Our target is a DUF4102 domain-containing protein from the bacterial family Sphingomonadaceae, possibly just one domain of it. The site is mostly helical, with many hydrophobic side chains, some charged ones and a few stretches of loop.

Here is the target: MLNDAKIRAVKPRDKAFKLTDSNRLYLLVPPSGSKLWKWSYVYDGKQKTLALGSYPLISLVQARTLRDEARSQLAEGRDPSVIRKLKIEANLEAGRNTFERVARKWHENARSQWARIHADDVIRILERDVFPIIGALPLTDLTPPKVLEVLKIVEDRGAVETAKRLRQRISAVRHA

And here is our starting point, a 63-residue minibinder with three helices: MKSFEQYARESLEEAERNGGRPNPVLAIVMVASEIFPESREELEEAFRESMKKVAARRAERNQ

Predicted structure:
Amino acid sequence: MLNDAKIRAVKPRDKAFKLTDSNRLYLLVPPSGSKLWKWSYVYDGKQKTLALGSYPLISLVQARTLRDEARSQLAEGRDPSVIRKLKIEANLEAGRNTFERVARKWHENARSQWARIHADDVIRILERDVFPIIGALPLTDLTPPKVLEVLKIVEDRGAVETAKRLRQRISAVRHA
Amino acid sequence: MKSFEQYARESLEEAERNGGRPNPVLAIVMVASEIFPESREELEEAFRESMKKVAARRAERNQ
Repeated sequence: MLNDAKIRAVKPRDKAFKLTDSNRLYLLVPPSGSKLWKWSYVYDGKQKTLALGSYPLISLVQARTLRDEARSQLAEGRDPSVIRKLKIEANLEAGRNTFERVARKWHENARSQWARIHADDVIRILERDVFPIIGALPLTDLTPPKVLEVLKIVEDRGAVETAKRLRQRISAVRHA
Repeated sequence: MKSFEQYARESLEEAERNGGRPNPVLAIVMVASEIFPESREELEEAFRESMKKVAARRAERNQ
């Protein structure tokens, strides 16, 4: 069985090689030095390999959990590679459709409906105050409660900035 | 009672006149209402509440 010390210590060689764990889980080490989790199995009479991700992003414990999930799917008569492919495709589509992408599409439409100056002001606000918080968030992870949380954060930042500007004006009067 | 559109227009026009910034809650609500049309009324009310807080803070400073 593998442990983290063995995995961290392994060096790439001229040819790809494997470090075996248990129940057909292994770590593939190509000459590039990547460390790639793989799981071997048989489905419909064919030898197949499931890619579970890269070490260290996917830990040994996580790789074993993913292997066990795939074994359960196989035991139910399903092909784990097809299930993972569909999940990856859904995640990629969700990642492309983020709050920022929707907001920028909205802005293009708003420029035709609103005075251009106002629309440009709105997108500048989003860029400064909103996108750093949720711009990269996929819409599949965005909910109305999450939006309300973001409104509170942005509103509280505005109150802090107002107090800061007041202190700066008081200081300027005293020194001027 | 003012509509959401009226509050939004006034916020943008006030910022333009004074060289300030519009309330950033407006920008979030405009985009989020497109994503969650079923929650539009709740989101628009959150903007109206934010504008009431801004107005109240202005009144306190002017005292």

All the structures and mutational effects we discuss are computed, not measured. Each mutant is built on the best design so far, which I call the baseline, and compared with it.

We begin with V31I, in the binder's second helix, where valine rests against the target's F99, A103 and W106. Modelling suggests better binding. Isoleucine keeps the same partners while the pose shifts, and its extra carbon probably fills this hydrophobic patch more completely. V31I enters the baseline.

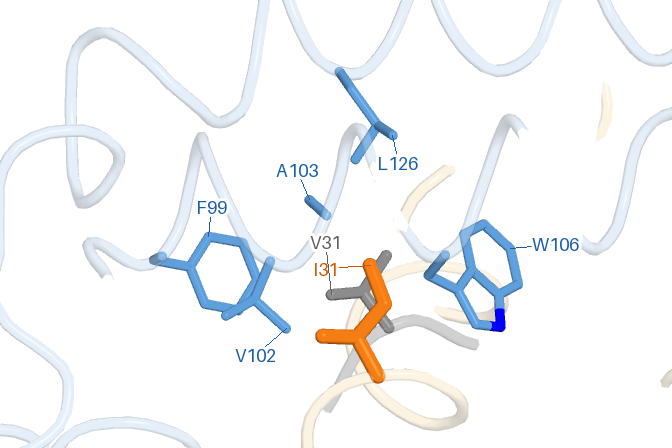
V31I near the target's F99, A103 and W106, with the old side chain gray, the new one orange and target residues blue. Dashes in these pictures mark polar contacts in a single prediction; the description keeps to bonds found in a majority of the models.

Along the same helix, E34D shortens a glutamate that only grazes the target's W106. Against the baseline, the prediction is a tie. The aspartate hydrogen-bonds to W106, and in the shifted pose the binder's R21 pairs with the target's D129. These new contacts bring no clear benefit, so E34 stays.

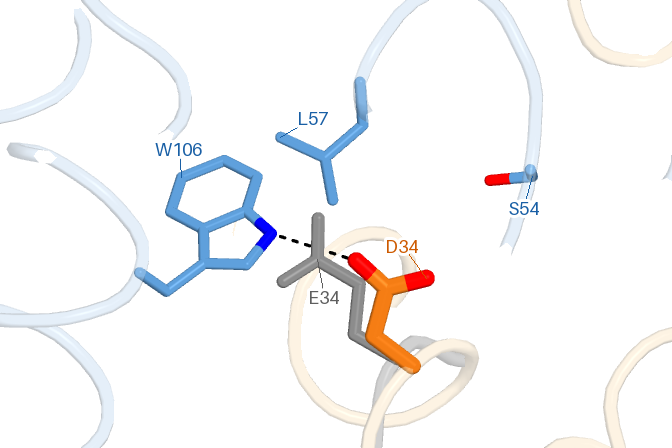
E34D with the target's S54, L57 and W106, the old binder laid onto the new pose.

In the third helix, K53W replaces a lysine that forms a salt bridge with the target's E155. The computed verdict is a large loss. No reliable pose emerges, so we can only infer that losing the charge and adding a bulky ring is too much here.

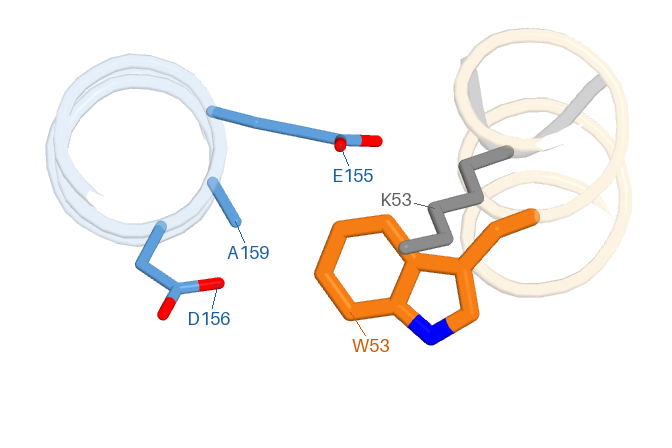
K53W laid onto the earlier design's pose, with the target's E155, D156 and A159.

K53E reverses the charge of that same lysine, the partner of the target's E155. The expected consequence is weakened binding. The pose moves, and two carboxylates now sit close together, presumably turning attraction into repulsion. We keep the lysine.

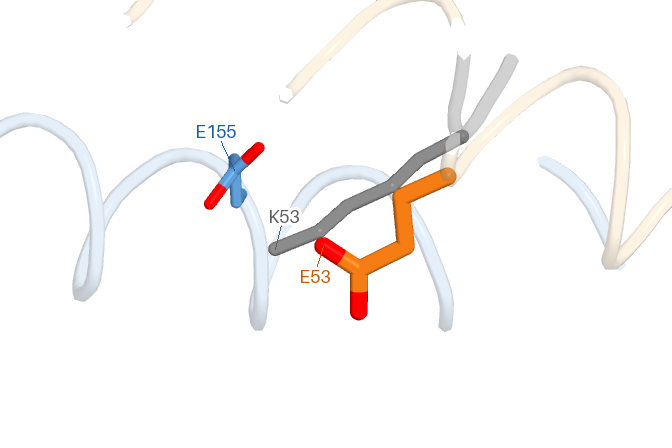
K53E beside the target's E155.

Back in the second helix, V25F enlarges a valine lying against the target's L151 and E155. This mutant is predicted to reduce affinity sharply. The binder cannot be placed with confidence, perhaps because the ring has no room against that target helix. Valine remains.

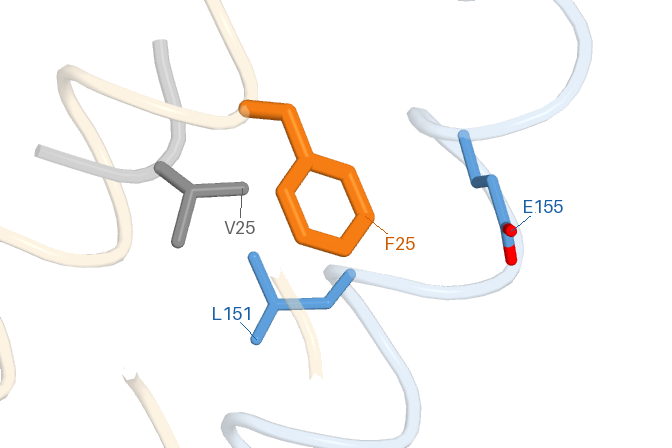
V25F with the target's L151 and E155.

I31M changes the isoleucine that contacts the target's F99, A103 and W106. The calculation suggests poorer binding. Methionine reaches the target's V102 as well, in a shifted pose, but touching more need not mean fitting better. Of our three side chains, the patch seems to prefer isoleucine, larger than valine and less flexible than methionine.

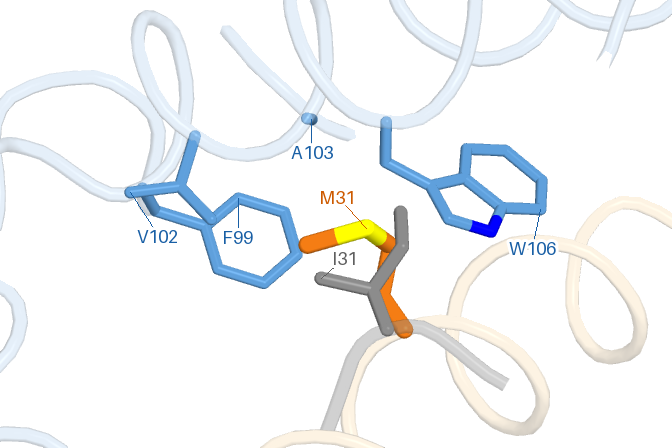
I31M among the target's F99, V102, A103 and W106.

One turn away, I28F alters an isoleucine nestled among the target's V130, L151 and V154. Here the predicted advantage goes to the baseline, by a wide margin. We get no trustworthy pose, and the likely explanation is that a rigid ring overfills the space.

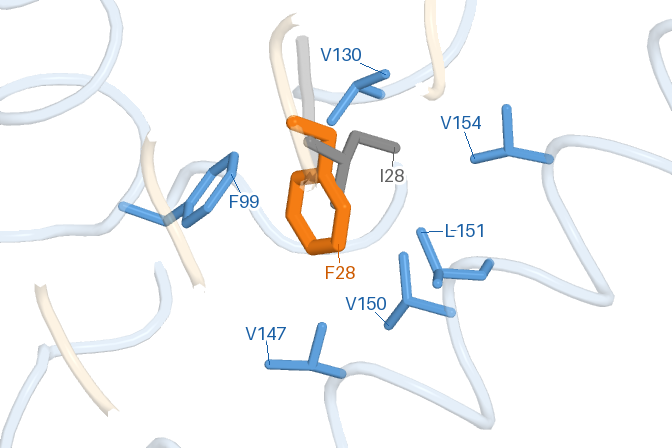
I28F laid onto the earlier design's pose, near the target's V130, L151 and V154.

Now L43Y, in the third helix, where leucine leans on the target's V147 and L148. The modelled verdict is a gain. Tyrosine keeps both contacts and hydrogen-bonds to the backbone of the target's P144, so it plausibly supplies both hydrophobic surface and a polar anchor. As the pose adjusts, the binder's R57 takes over from K53 in pairing with the target's E155. We carry L43Y forward.

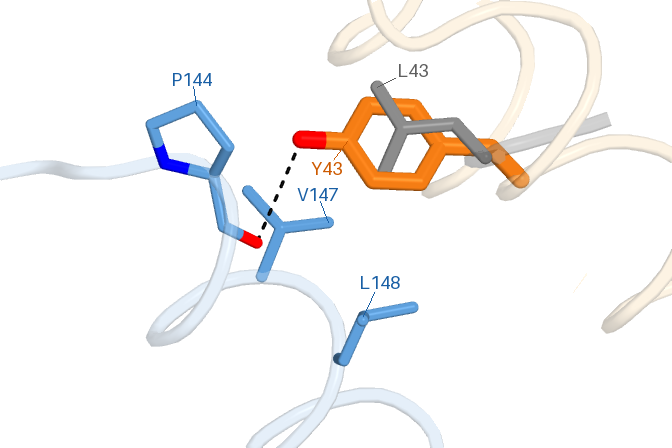
L43Y with the target's P144, V147 and L148.

E5L changes a first-helix glutamate that has no consistent contact with the target. The computed consequence is preserved binding. Leucine finds no partner either, which fits a position outside the interface, and the baseline stands.

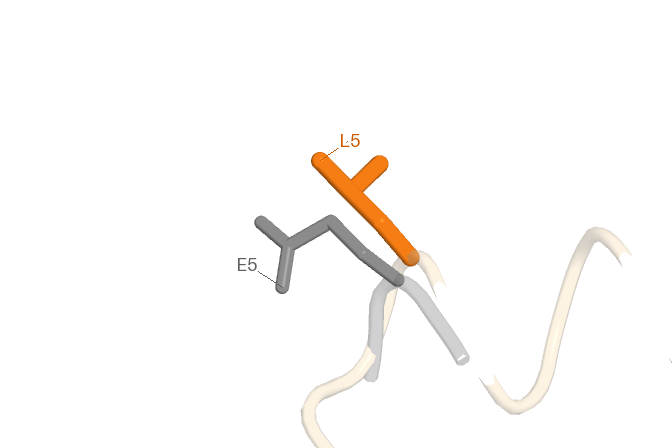
E5L, with no target residue close enough to draw.

A27L+R48K+S50H makes three mutations at once. In the second helix, A27 touches the target's L126. In the third, R48 has no regular partner and S50 hydrogen-bonds to the target's E155. The combination is predicted to enhance affinity. L27 spans the target's V122, I125 and L126, K48 remains unengaged, and H50 keeps the hydrogen bond while also lying against E155. The binder's K53 reclaims its salt bridge from R57. Fuller packing may be the reason, but we cannot credit any single mutation. All three join the baseline.

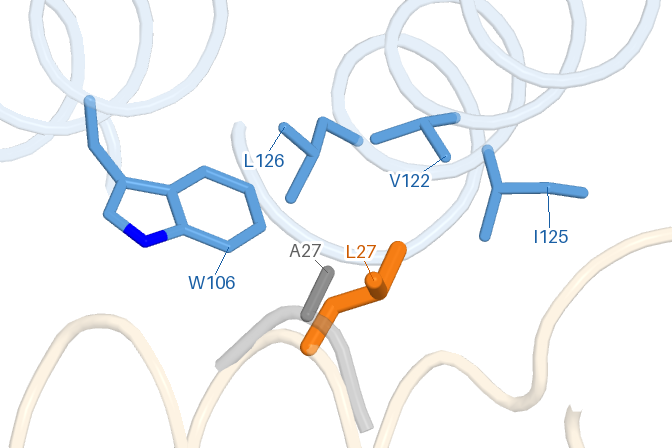
A27L with the target's W106, V122, I125 and L126.

In the first helix, E16S shrinks a glutamate resting on the target's loop residue H118. Modelling suggests stronger binding. Serine contacts the target's I117 and H118 and hydrogen-bonds to the H118 backbone, while the binder's E13 gains a salt bridge with the target's R116. A smaller, uncharged residue may let the helix settle against this loop. We adopt E16S.

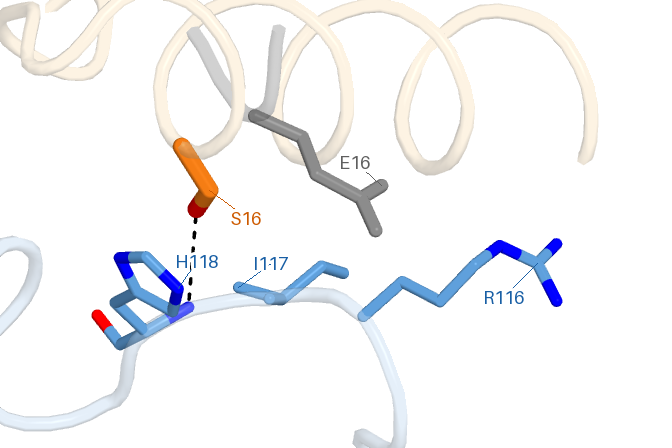
E16S beside the target's R116, I117 and H118.

We revisit E5L on this baseline, where the glutamate still has no steady target contact. The predicted advantage lies with the baseline. Leucine again engages nothing, yet the pose shifts and the binder's E13 loses its bridge to the target's R116. Contacts at position 5 don't explain this, so any effect is presumably indirect. E5 stays.

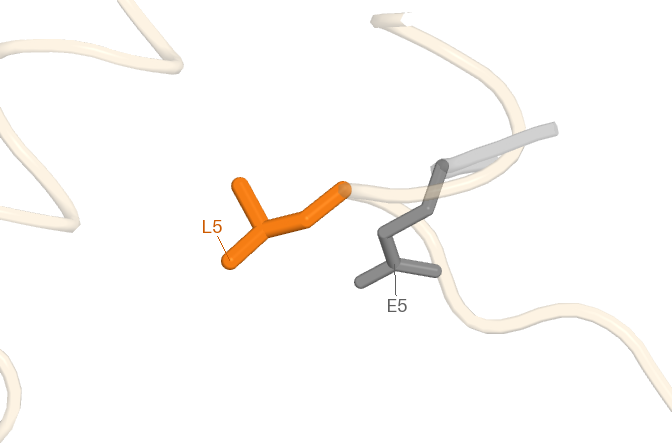
E5L, again with no target residue near enough to draw.

E42Q removes the charge from a third-helix residue lying against the target's L148. The computed verdict is neutral. Glutamine makes the same contact, suggesting that the charge matters little beside this leucine. We retain E42.

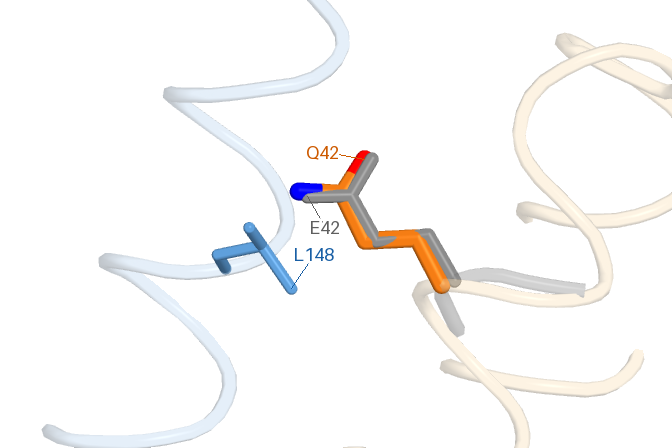
E42Q next to the target's L148.

Earlier in that helix, E38Y replaces a glutamate that just brushes the target's P144. The predicted consequence is greatly weakened binding. There is no dependable pose, and so light a contact hardly explains the result, although the ring might crowd the target around P144. We leave E38 alone.

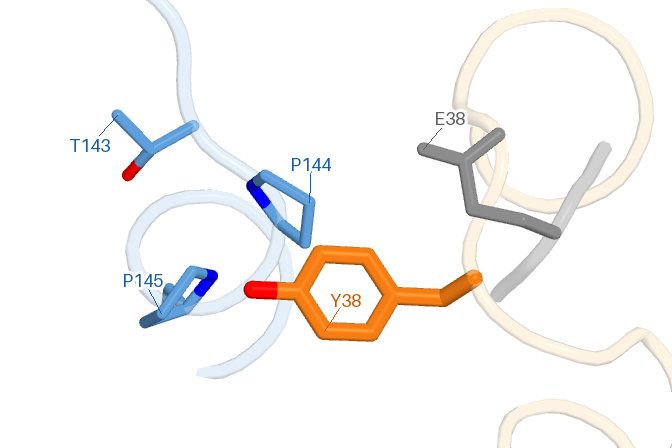
E38Y laid onto the earlier design's pose, with the target's T143, P144 and P145.

F36W enlarges a residue in the binder's loop after the second helix, where phenylalanine sits against the target's L142, T143, P144 and V147. It is predicted to reduce affinity. Tryptophan contacts the target's L139 and L142 but gives up the other three, and the binder's Y43 loses its hydrogen bond to P144. The larger ring apparently fits differently and disturbs its neighbor, so phenylalanine stays.

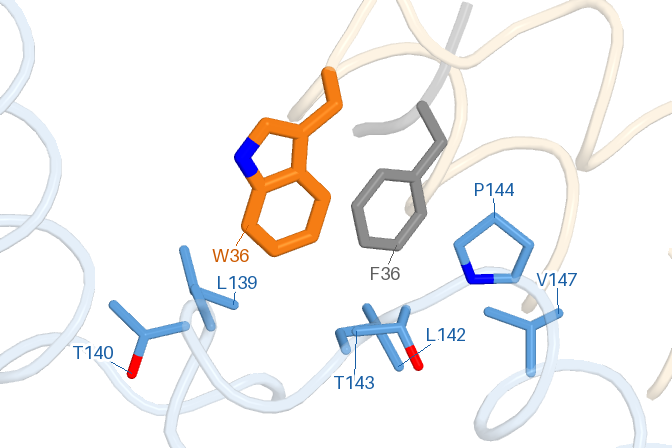
F36W near the target's L139, L142, T143, P144 and V147.

S16A strips the hydroxyl from the serine that touches the target's I117 and hydrogen-bonds to the backbone of H118. The calculation suggests unchanged binding. Alanine keeps only a packing contact with H118, so the hydrogen bond looks dispensable. Being small and uncharged is probably what counts. The baseline keeps serine.

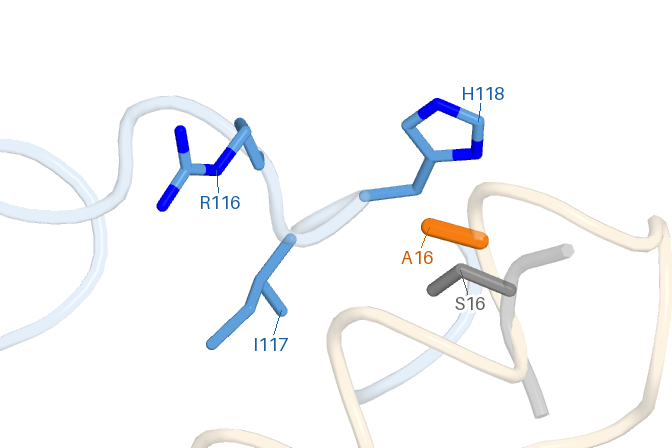
S16A with the target's R116, I117 and H118, the old binder laid onto the new pose.

E5L+S16E+E42Q combines mutations at the unengaged E5, at S16 against the target's I117 and H118, and at E42 against the target's L148. The predicted advantage goes heavily to the baseline. L5 and Q42 have no steady contacts, and E16 hydrogen-bonds to H118 but misses I117. The binder also loses the E13 salt bridge and the Y43 hydrogen bond. Since E5L alone and glutamate at 16 have each fared worse in earlier comparisons, both may contribute, though we cannot divide the blame. We keep none of the three.

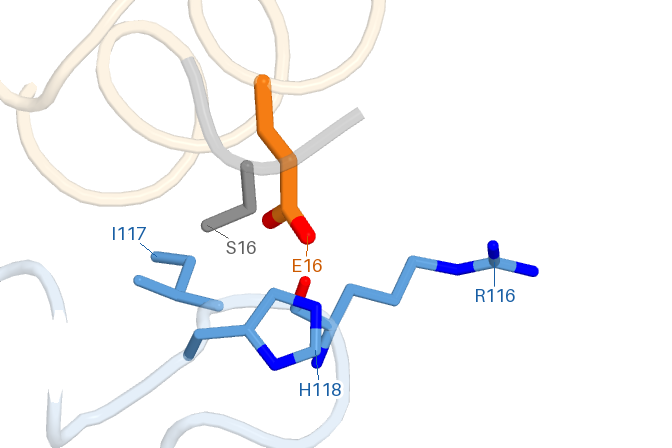
S16E beside the target's R116, I117 and H118.

I28V trims the second-helix isoleucine that contacts the target's V130, L151 and V154. The modelled verdict is neutral. Valine lets go of V154 and holds the other two. Taken with I28F, this suggests a space that tolerates a little less bulk but not a ring. I28 stays.

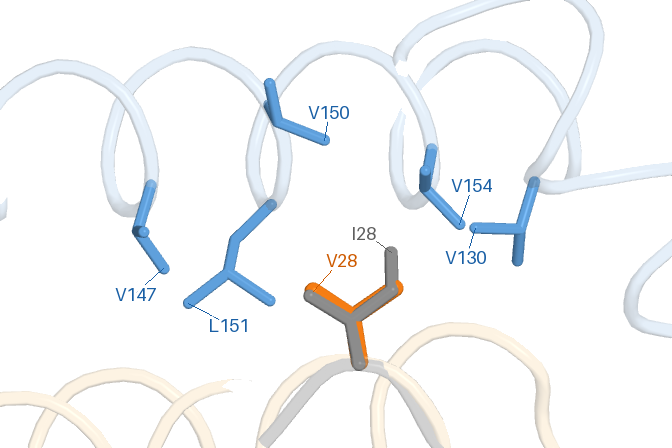
I28V near the target's V130, L151 and V154.

Our best design therefore carries E16S+A27L+V31I+L43Y+R48K+S50H. It is predicted to bind far better than the start, with a confidently modelled interface.

Here is its sequence: MKSFEQYARESLEEASRNGGRPNPVLLIVMIASEIFPESREEYEEAFKEHMKKVAARRAERNQ

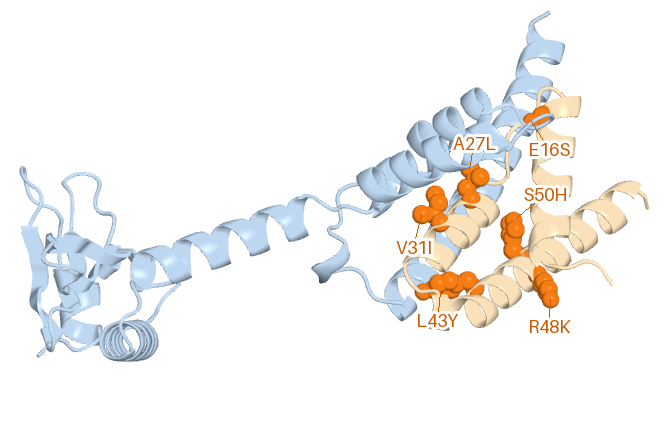
The final complex, with the target pale blue, the binder pale orange and the side chains that differ from the start as orange spheres.

So what does this target want? The predictions favor an aliphatic face on the binder's second helix: isoleucine at 31 against the target's F99, A103 and W106, isoleucine or valine at 28 against V130 and L151, and valine at 25. Leucine at 27 belongs to that face too, though it was tested only in combination. Near the target's P144 and V147, they favor phenylalanine at binder position 36 and tyrosine at 43, whose hydroxyl can reach the backbone.

Around that core, they favor a small, uncharged residue at binder position 16 against the target's H118, with the binder's E13 pairing with the target's R116. The target's E155 is best met by lysine at 53, accompanied in our design by a hydrogen-bonding residue at 50.

They disfavor the aromatic replacements tried at binder positions 25, 28, 38 and 53, tryptophan at 36, methionine at 31, glutamate at 16 or 53 and, on the later baseline, leucine at 5. Throughout, fit and compatible charge appear to matter more than simply adding contacts.